Fitting a minibinder to the helices of a hemerythrin domain

The surface this binder covers is a stretch of helices, where acidic and basic side chains lie among histidines and small hydrophobic patches. It belongs to the hemerythrin HHE cation binding domain-containing protein from Marinicella. All structures and changes in binding described here come from computer prediction, with no laboratory measurement.

The target sequence: MKIFKSIEQDHHIQRQLVDQLLATSGESDERKQIFADLKKELSAHADAEERYFYVPLIKLDSTQESARHAIAEHHEIDELVKQLEQTEYSSPTWLKYAKDLGHKVNHHLAEEEQDYFPVAQKILSDDRAQQLGDEYLSAMLQARTG

The starting binder, 76 residues long: GASRREIRRLERQIRRIFRAEDAVLAEQLRRWDELDEAGGTLDEITDVRDESYAAIAPLVAEYNRYRRRIDRLRAQ

Computed backbone of the complex, before any changes:
Amino acid sequence: MKIFKSIEQDHHIQRQLVDQLLATSGESDERKQIFADLKKELSAHADAEERYFYVPLIKLDSTQESARHAIAEHHEIDELVKQLEQTEYSSPTWLKYAKDLGHKVNHHLAEEEQDYFPVAQKILSDDRAQQLGDEYLSAMLQARTG
Amino acid sequence: GASRREIRRLERQIRRIFRAEDAVLAEQLRRWDELDEAGGTLDEITDVRDESYAAIAPLVAEYNRYRRRIDRLRAQ
């Protein structure tokens, strides 16, 4: 499977976890578990996507600025996750920060899918995209089971 | 003119920023490869990325300021 499809499948998981998180209420086991799952998924995705997709793309004139921007957005998402972690689950502020995180994740995923992936698809050969996809999936499996 | 000269100056600074970012990211990849060989933990892999972000954050802020200035100068 090419890396674009593998990443998009994981983007669907992230969108589902964001929706589920925002549907929770109060301090509940459901809220705690969904946030833990989302944090783990976001972290694993950022590690694998940067390693096997964006850092390699920095070397190419046509994709290097979008790759740098995407990496910077991963940092912004990490900071929003940390902010939410430091907030009491039952606090009214928790939902505000969860919405901020959800908005940023959705914006980032849309930019990648609509703006960055089409350009990268024109540049990466099918064989290279398949190789990177295999490496990305292996890293995600390790992160999910480790 | 003066605007074109300032745009060229800012573009040189952006290239400097990109070279600094490239160095941080190259070290990040090197450290990740070392962790894989040593059997490093997932937390250690993420910590490497966090450290790289700390180094890159001020570079991104500087880049954004220069990009906004260039855009304003070109819109004149």
């Amino acid at each position: 499977m090419k890396i674009f499809k593998s990443i998009e499948q994981d983007h669907h998981i992230q969108r589902q976890l964001v929706d589920q998180l925002l549907a929770t209420s109060g301090e509940s086991d459901e809220r705690k578990q969904i946030f833990a799952d989302l944090k783990k998924e976001l972290s694993a995705h950022a590690d694998a996507e940067e390693r096997y997709f964006y850092v390699p793309l920095i070397k190419l004139d046509s994709t290097q600025e979008s790759a740098r921007h995407a990496i910077a957005e991963h940092h912004e998402i990490d900071e929003l996750v940390k902010q939410l972690e430091q907030t009491e689950y039952s606090s009214p502020t928790w939902l505000k920060y969860a919405k901020d995180l959800g908005h940023k994740v959705n914006h980032h995923l849309a930019e990648e899918e609509q703006d960055y992936f089409p350009v990268a698809q024109k540049i990466l050969s099918d064989d290279r995209a398949q190789q990177l996809g295999d490496e990305y999936l292996s890293a995600m499996l390790q992160a999910r089971t480790g | 003119g003066a605007s074109r000269r300032e745009i060229r100056r800012l573009e040189r600074q952006i290239r400097r920023i990109f070279r600094a970012e490239d160095a941080v990211l190259a070290e990040q990849l090197r450290r990740w490869d070392e962790l894989d060989e040593a059997g490093g933990t997932l937390d250690e892999i993420t910590d490497v990325r966090d450290e790289s972000y700390a180094a890159i954050a001020p570079l991104v802020a500087e880049y954004n300021r220069y990009r906004r200035r260039i855009d304003r100068l070109r819109a004149q």

Two binder helices meet the target, with interface positions 18 to 36 on the first and 42 to 67 on the second. Each variant is made from the best design so far, called the reference, and compared with it.

What happens with E to M at position 21 and R to L at position 49? Binder E21 forms a salt bridge with target R68. R49 bridges to target D47 and D78, hydrogen bonds to S43 and lies against A46 and E50. The predicted effect is strongly negative, and the binder cannot be placed reliably. Losing charge pairs on both helices is a plausible cause.

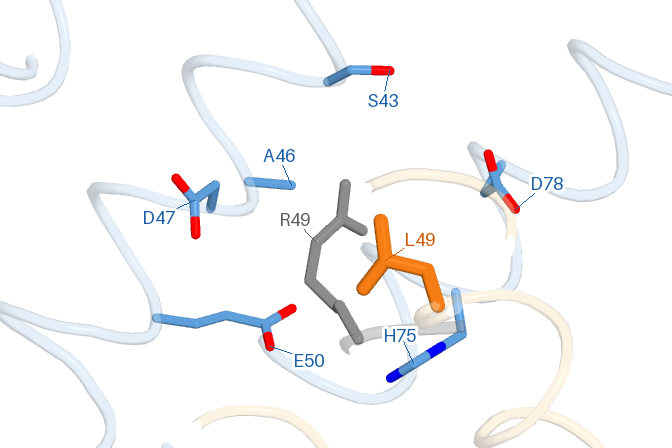
R to L at position 49, with the old side chain gray, the new one orange, and target S43, A46, D47, E50, H75 and D78 blue. In every panel, a dashed line is a polar contact in that particular model; the discussion ignores those that don't recur across predictions.

How about E to T at position 21 with D to N at position 50? E21 pairs with target R68, while D50 sits near the like charge of target D78. This is a far poorer predicted binder. T21 still touches R68 without the salt bridge, and N50 only grazes D78. The lost attraction may outweigh any relief from repulsion.

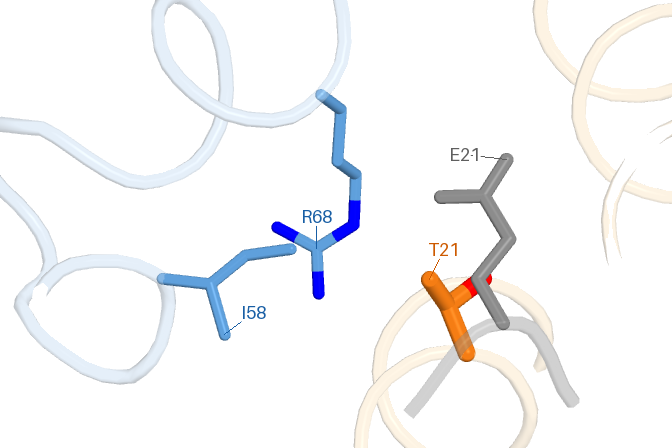
E to T at position 21, beside target I58 and R68.

What comes of L to I at position 42 and I to P at position 45? These residues rest on target A143 and D47, respectively. The swaps are predicted to weaken binding. I42 has no lasting contact, and P45 hardly reaches D47. Proline lacks a backbone amide hydrogen and may unsettle the second helix, though either swap could be responsible.

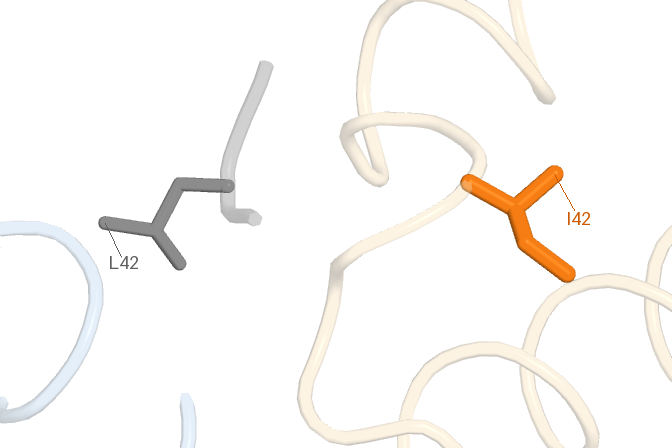
L to I at position 42, with the old binder overlaid on the new pose and no target residue near enough to draw.

What follows from E to K at position 21 and A to F at position 57? E21 pairs with target R68, and A57 just brushes target H75. The variant is far inferior by the score and has no dependable placement. Lysine would put a positive charge beside R68, and phenylalanine might crowd the interface.

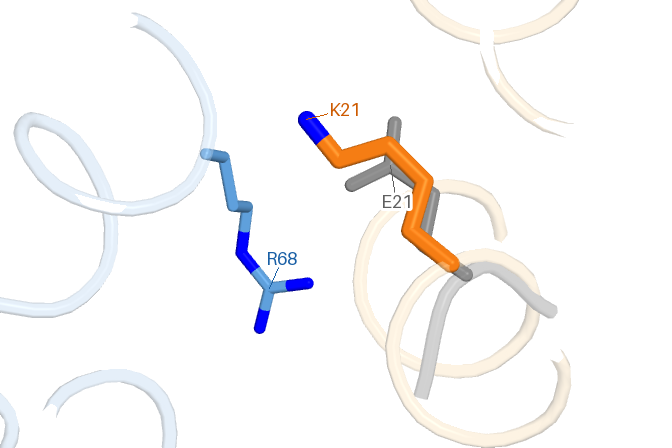
E to K at position 21 near target R68, with the variant overlaid on the reference pose.

How do L to F at position 29 and Y to W at position 63 fare? L29 lies against target R51 and V55, while Y63 skims target E65. The predicted effect is about neutral, and the reference stays. F29 adds target E50 to its contacts, and W63 rests on E65 and R68. Losses elsewhere, including the hydrogen bond from binder T46 to target D47, may offset this extra packing.

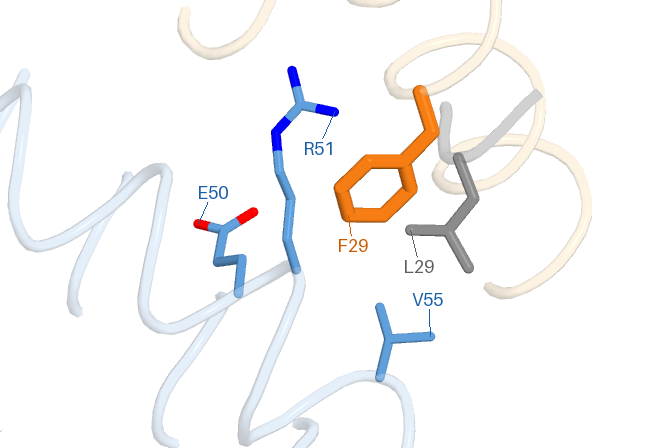
L to F at position 29, with target E50, R51 and V55.

What about F to Y at position 18 and D to N at position 36? F18 covers target Q64, E65 and R68, and D36 forms a salt bridge with target R51. The pair is predicted to diminish binding sharply. Y18 keeps Q64 and R68 but loses E65, and N36 finds no stable partner. Both the missing charge and the altered ring contact could contribute.

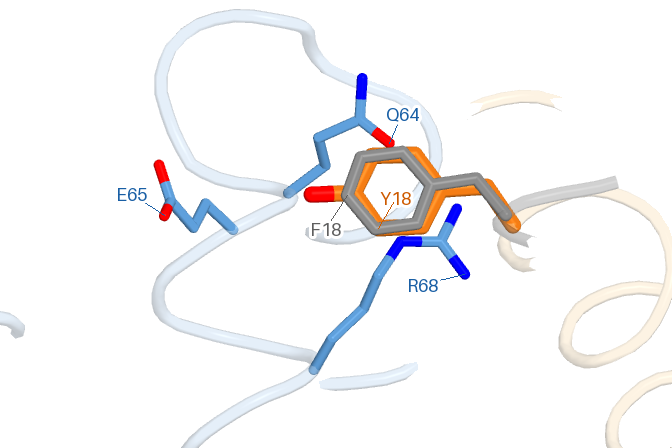
F to Y at position 18, with target Q64, E65 and R68.

Where do T to Y at position 46 and R to I at position 49 lead? T46 hydrogen bonds to target S43 and D47, a helical turn from R49 and its bridges to target D47 and D78. The result is a much poorer predicted binder, with no trustworthy pose. Neither a bulky ring nor a branched hydrocarbon seems likely to reproduce that polar network.

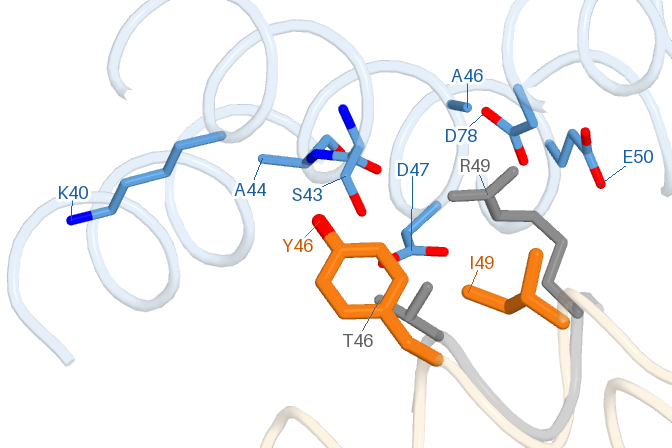
T to Y at position 46 and R to I at position 49, overlaid on the reference pose near target S43, D47, E50 and D78.

What is the effect of V to K at position 60 and Y to N at position 63? V60 sits on target A72, and Y63 has only glancing contact with target E65. Predicted binding weakens greatly. K60 still reaches A72 and N63 makes no steady contact, while binder R49 loses a hydrogen bond to target S43. A charge may suit this small nonpolar spot poorly, but the contacts do not clearly explain so large a drop.

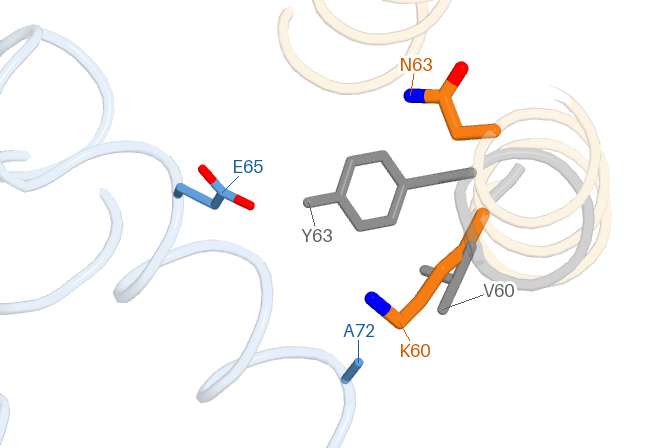
V to K at position 60 and Y to N at position 63, with target E65 and A72.

How does the binder take R to N at position 49 and V to A at position 60? R49 spans target D47 and D78, and V60 meets target A72. By the score, the variant is far inferior, and its position on the target is uncertain. Both side chains get shorter, probably giving up charge pairing at one site and packing at the other.

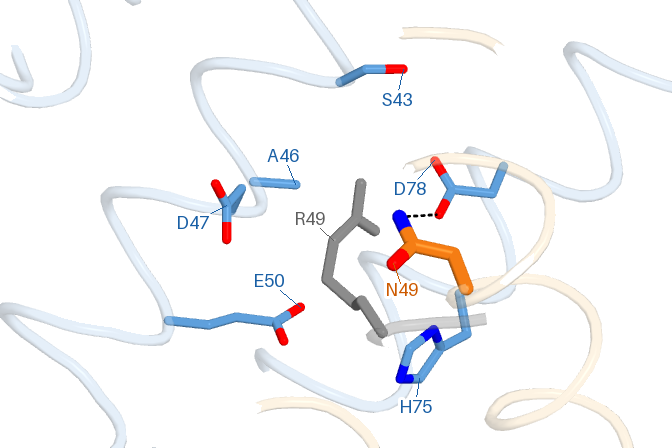
R to N at position 49, with target S43, A46, D47, E50, H75 and D78.

What do E to Y at position 21 and Y to H at position 63 do? E21 pairs with target R68, while Y63 lies at the fringe of target E65. The predicted effect is heavily negative. No reliable complex emerges, so the lost acid opposite R68 is only a likely explanation.

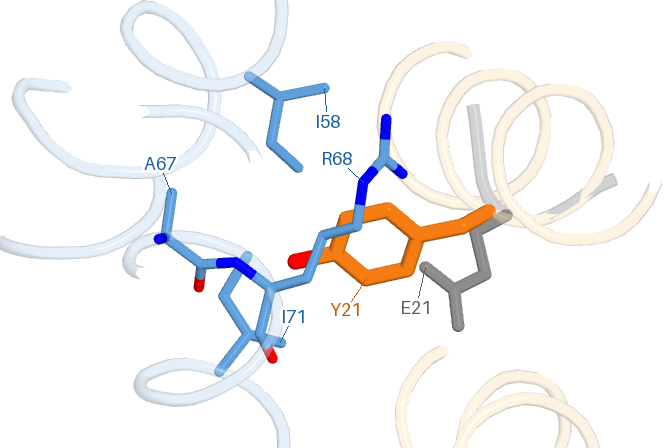
E to Y at position 21, overlaid on the reference pose beside target I58, A67, R68 and I71.

And D to Y at position 33 with I to H at position 45? D33 forms a salt bridge with target R51, and I45 leans on target D47. Predicted binding is essentially unchanged, so neither swap is kept. Y33 has no persistent contact, and H45 only brushes D47 and R51. The D33 bridge may be dispensable because binder D36 also pairs with R51, or a new bridge from binder D50 to target K82 may compensate.

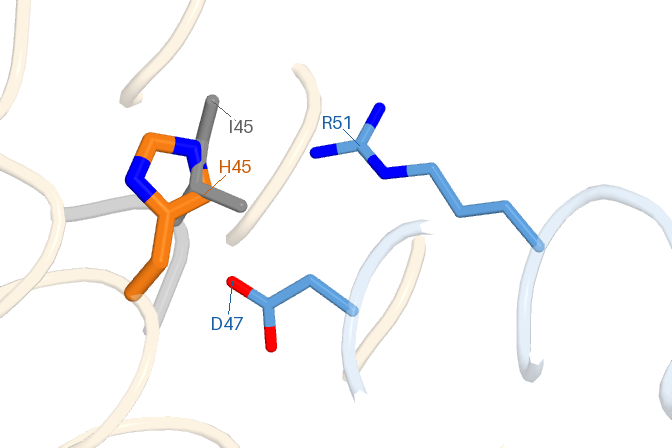
I to H at position 45, with target D47 and R51.

What results from R to M at position 49 and R to Q at position 67? R49 pairs with target D47 and D78, and R67 with target E65. These swaps are predicted to weaken binding greatly. The binder shifts, with M49 against target A46, H74, H75 and D78, and Q67 scarcely touching E65. Methionine's packing apparently cannot stand in for the lost salt bridges.

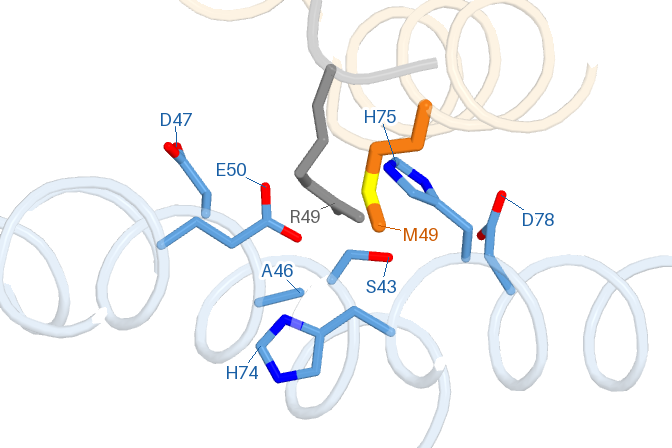
R to M at position 49, with target S43, A46, D47, E50, H74, H75 and D78.

How do F to A at position 18 and R to Q at position 49 compare? F18 lies across target Q64, E65 and R68, while R49 engages target D47 and D78. This is a far poorer predicted binder. In a shifted pose, A18 has no stable contact, and Q49 hydrogen bonds to target E50. Glutamine is polar but neutral, and losing both charge and ring probably loosens separate parts of the interface.

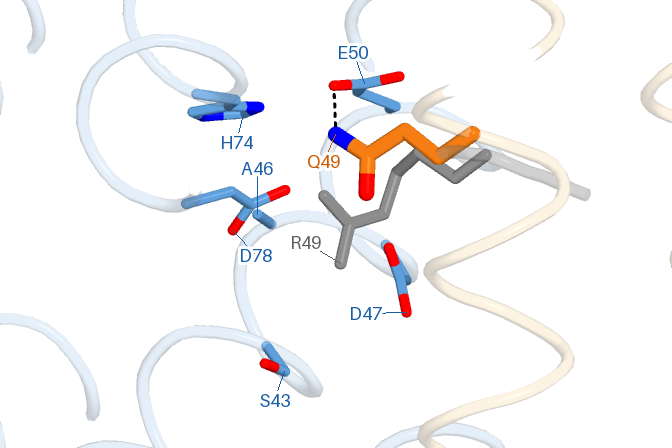
R to Q at position 49, with target S43, A46, D47, E50, H74 and D78.

What about F to K at position 18 and L to E at position 25? F18 rests on target Q64, E65 and R68, and L25 nestles against target V55 and I71. The predicted effect is severely negative, with no convincing placement. Burying glutamate against hydrocarbons is probably costly, and lysine may be repelled by R68.

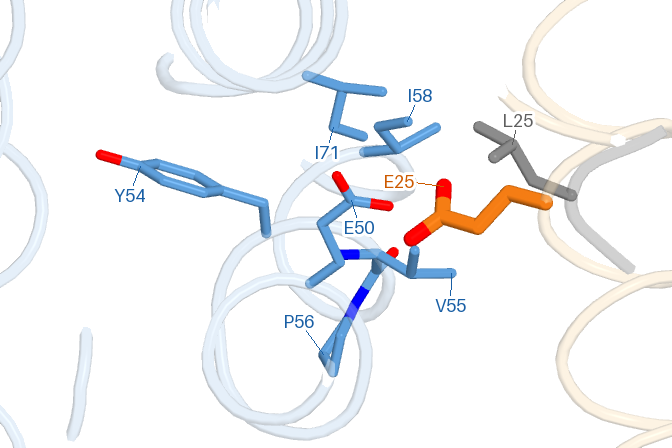
L to E at position 25, overlaid on the reference pose among target residues including V55, I58 and I71.

What happens when L to F at position 29 comes with L to V at position 42? L29 touches target R51 and V55, and L42 touches target A143. The variant is much inferior by the score. F29 retains only V55, V42 loses steady contact, and binder R49 no longer hydrogen bonds to target S43. Since F29 appears in an earlier neutral pair, suspicion falls on valine, though nothing isolates it.

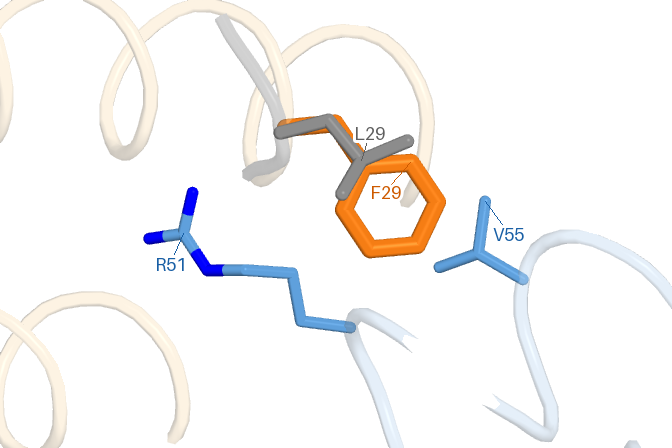
L to F at position 29, with target R51 and V55.

What comes of L to H at position 42 and D to H at position 50? L42 meets target A143, and D50 faces another acid, target D78. The pair is predicted to strengthen binding, and both swaps enter the reference. H42 keeps A143, reaches target A44 and hydrogen bonds to target D47, while H50 hydrogen bonds to D78. Histidine plausibly suits these acids as a hydrogen bond donor, reaching D78 where the earlier asparagine hardly does, but the credit cannot be divided between the swaps.

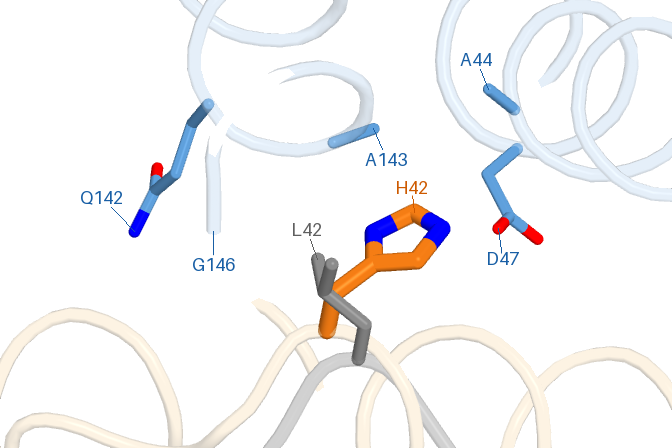
L to H at position 42, with target A44, D47, Q142, A143 and G146.

How do Y to H at position 53 and R to M at position 67 fare? Y53 hydrogen bonds to target E50 and lies against E50, H74 and H75. In this reference, R67 only grazes target E65. The variant is a better predicted binder and becomes the reference. H53 keeps the hydrogen bond and the contacts with H74 and H75, while M67 has no regular partner. The smaller ring may fit more comfortably, but the contacts offer no clear explanation.

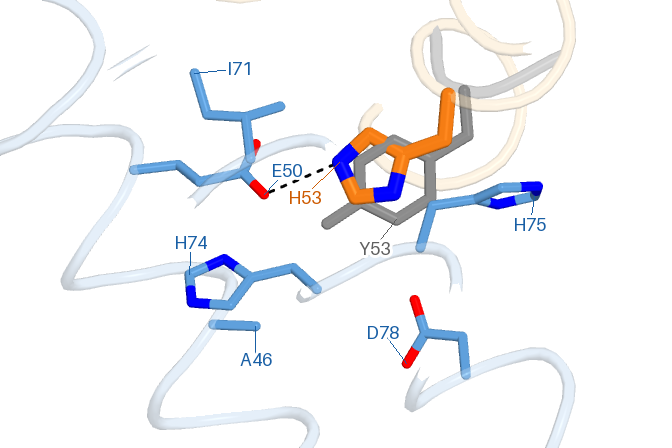
Y to H at position 53, with target A46, E50, I71, H74, H75 and D78.

What follows from F to G at position 18 and V to A at position 60? F18 now rests on target R68, and V60 on target A72. The swaps are predicted to diminish binding greatly, and the reference stands. G18 hardly meets R68, and A60 loses its hold on A72. Reduced packing is the likely cause, and glycine may also destabilize the first helix.

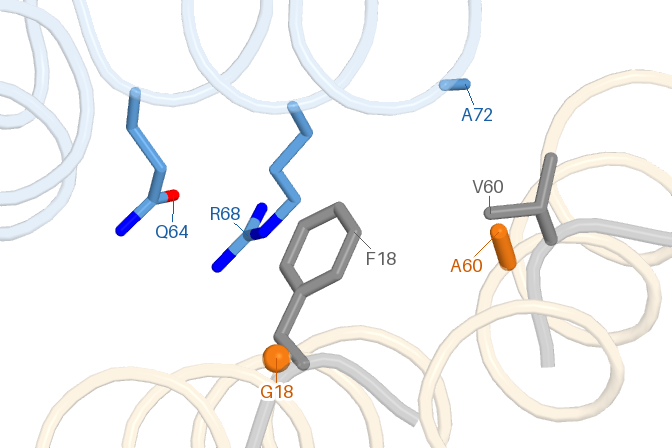
F to G at position 18 and V to A at position 60, with target Q64, R68 and A72.

The best design overall carries H42, H50, H53 and M67. It is a far better predicted binder than the starting design, and its interface is modelled with confidence.

Its sequence: GASRREIRRLERQIRRIFRAEDAVLAEQLRRWDELDEAGGTHDEITDVRHESHAAIAPLVAEYNRYMRRIDRLRAQ

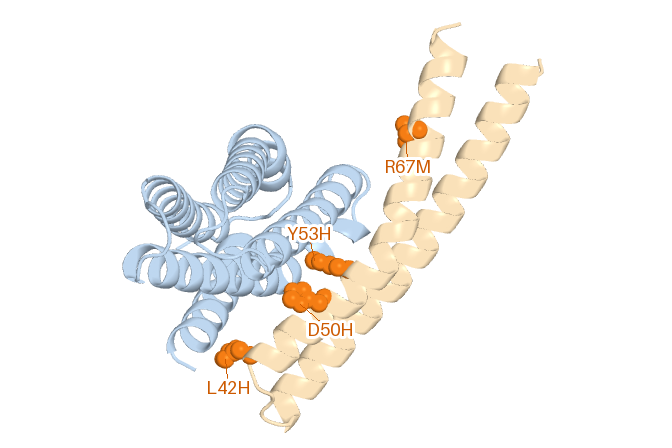
The whole final complex, with the target pale blue, the binder pale orange and the side chains that differ from the start as orange spheres.

The predictions favor a binder that matches this target's charges locally. On the second helix, that means arginine at position 49 to pair with target D47 and D78, surrounded by hydrogen bonding side chains: T46 for target S43 and D47, H50 for D78, and H53 for E50. Histidine also appears to suit position 42, by target A143. On the first helix, they favor an acid at 21 and phenylalanine at 18 against target R68, with D36 facing target R51. Nonpolar L25 and V60 cover the target's hydrophobic spots around V55, I71 and A72. Binder positions 33 and 67 seem able to do without their charges.

The predictions argue against replacing binder R49 or E21, shrinking F18 or V60, putting charges at 18, 25 or 60, and using isoleucine or valine at 42 or proline at 45. Because all the swaps come in pairs, each of these preferences remains an inference.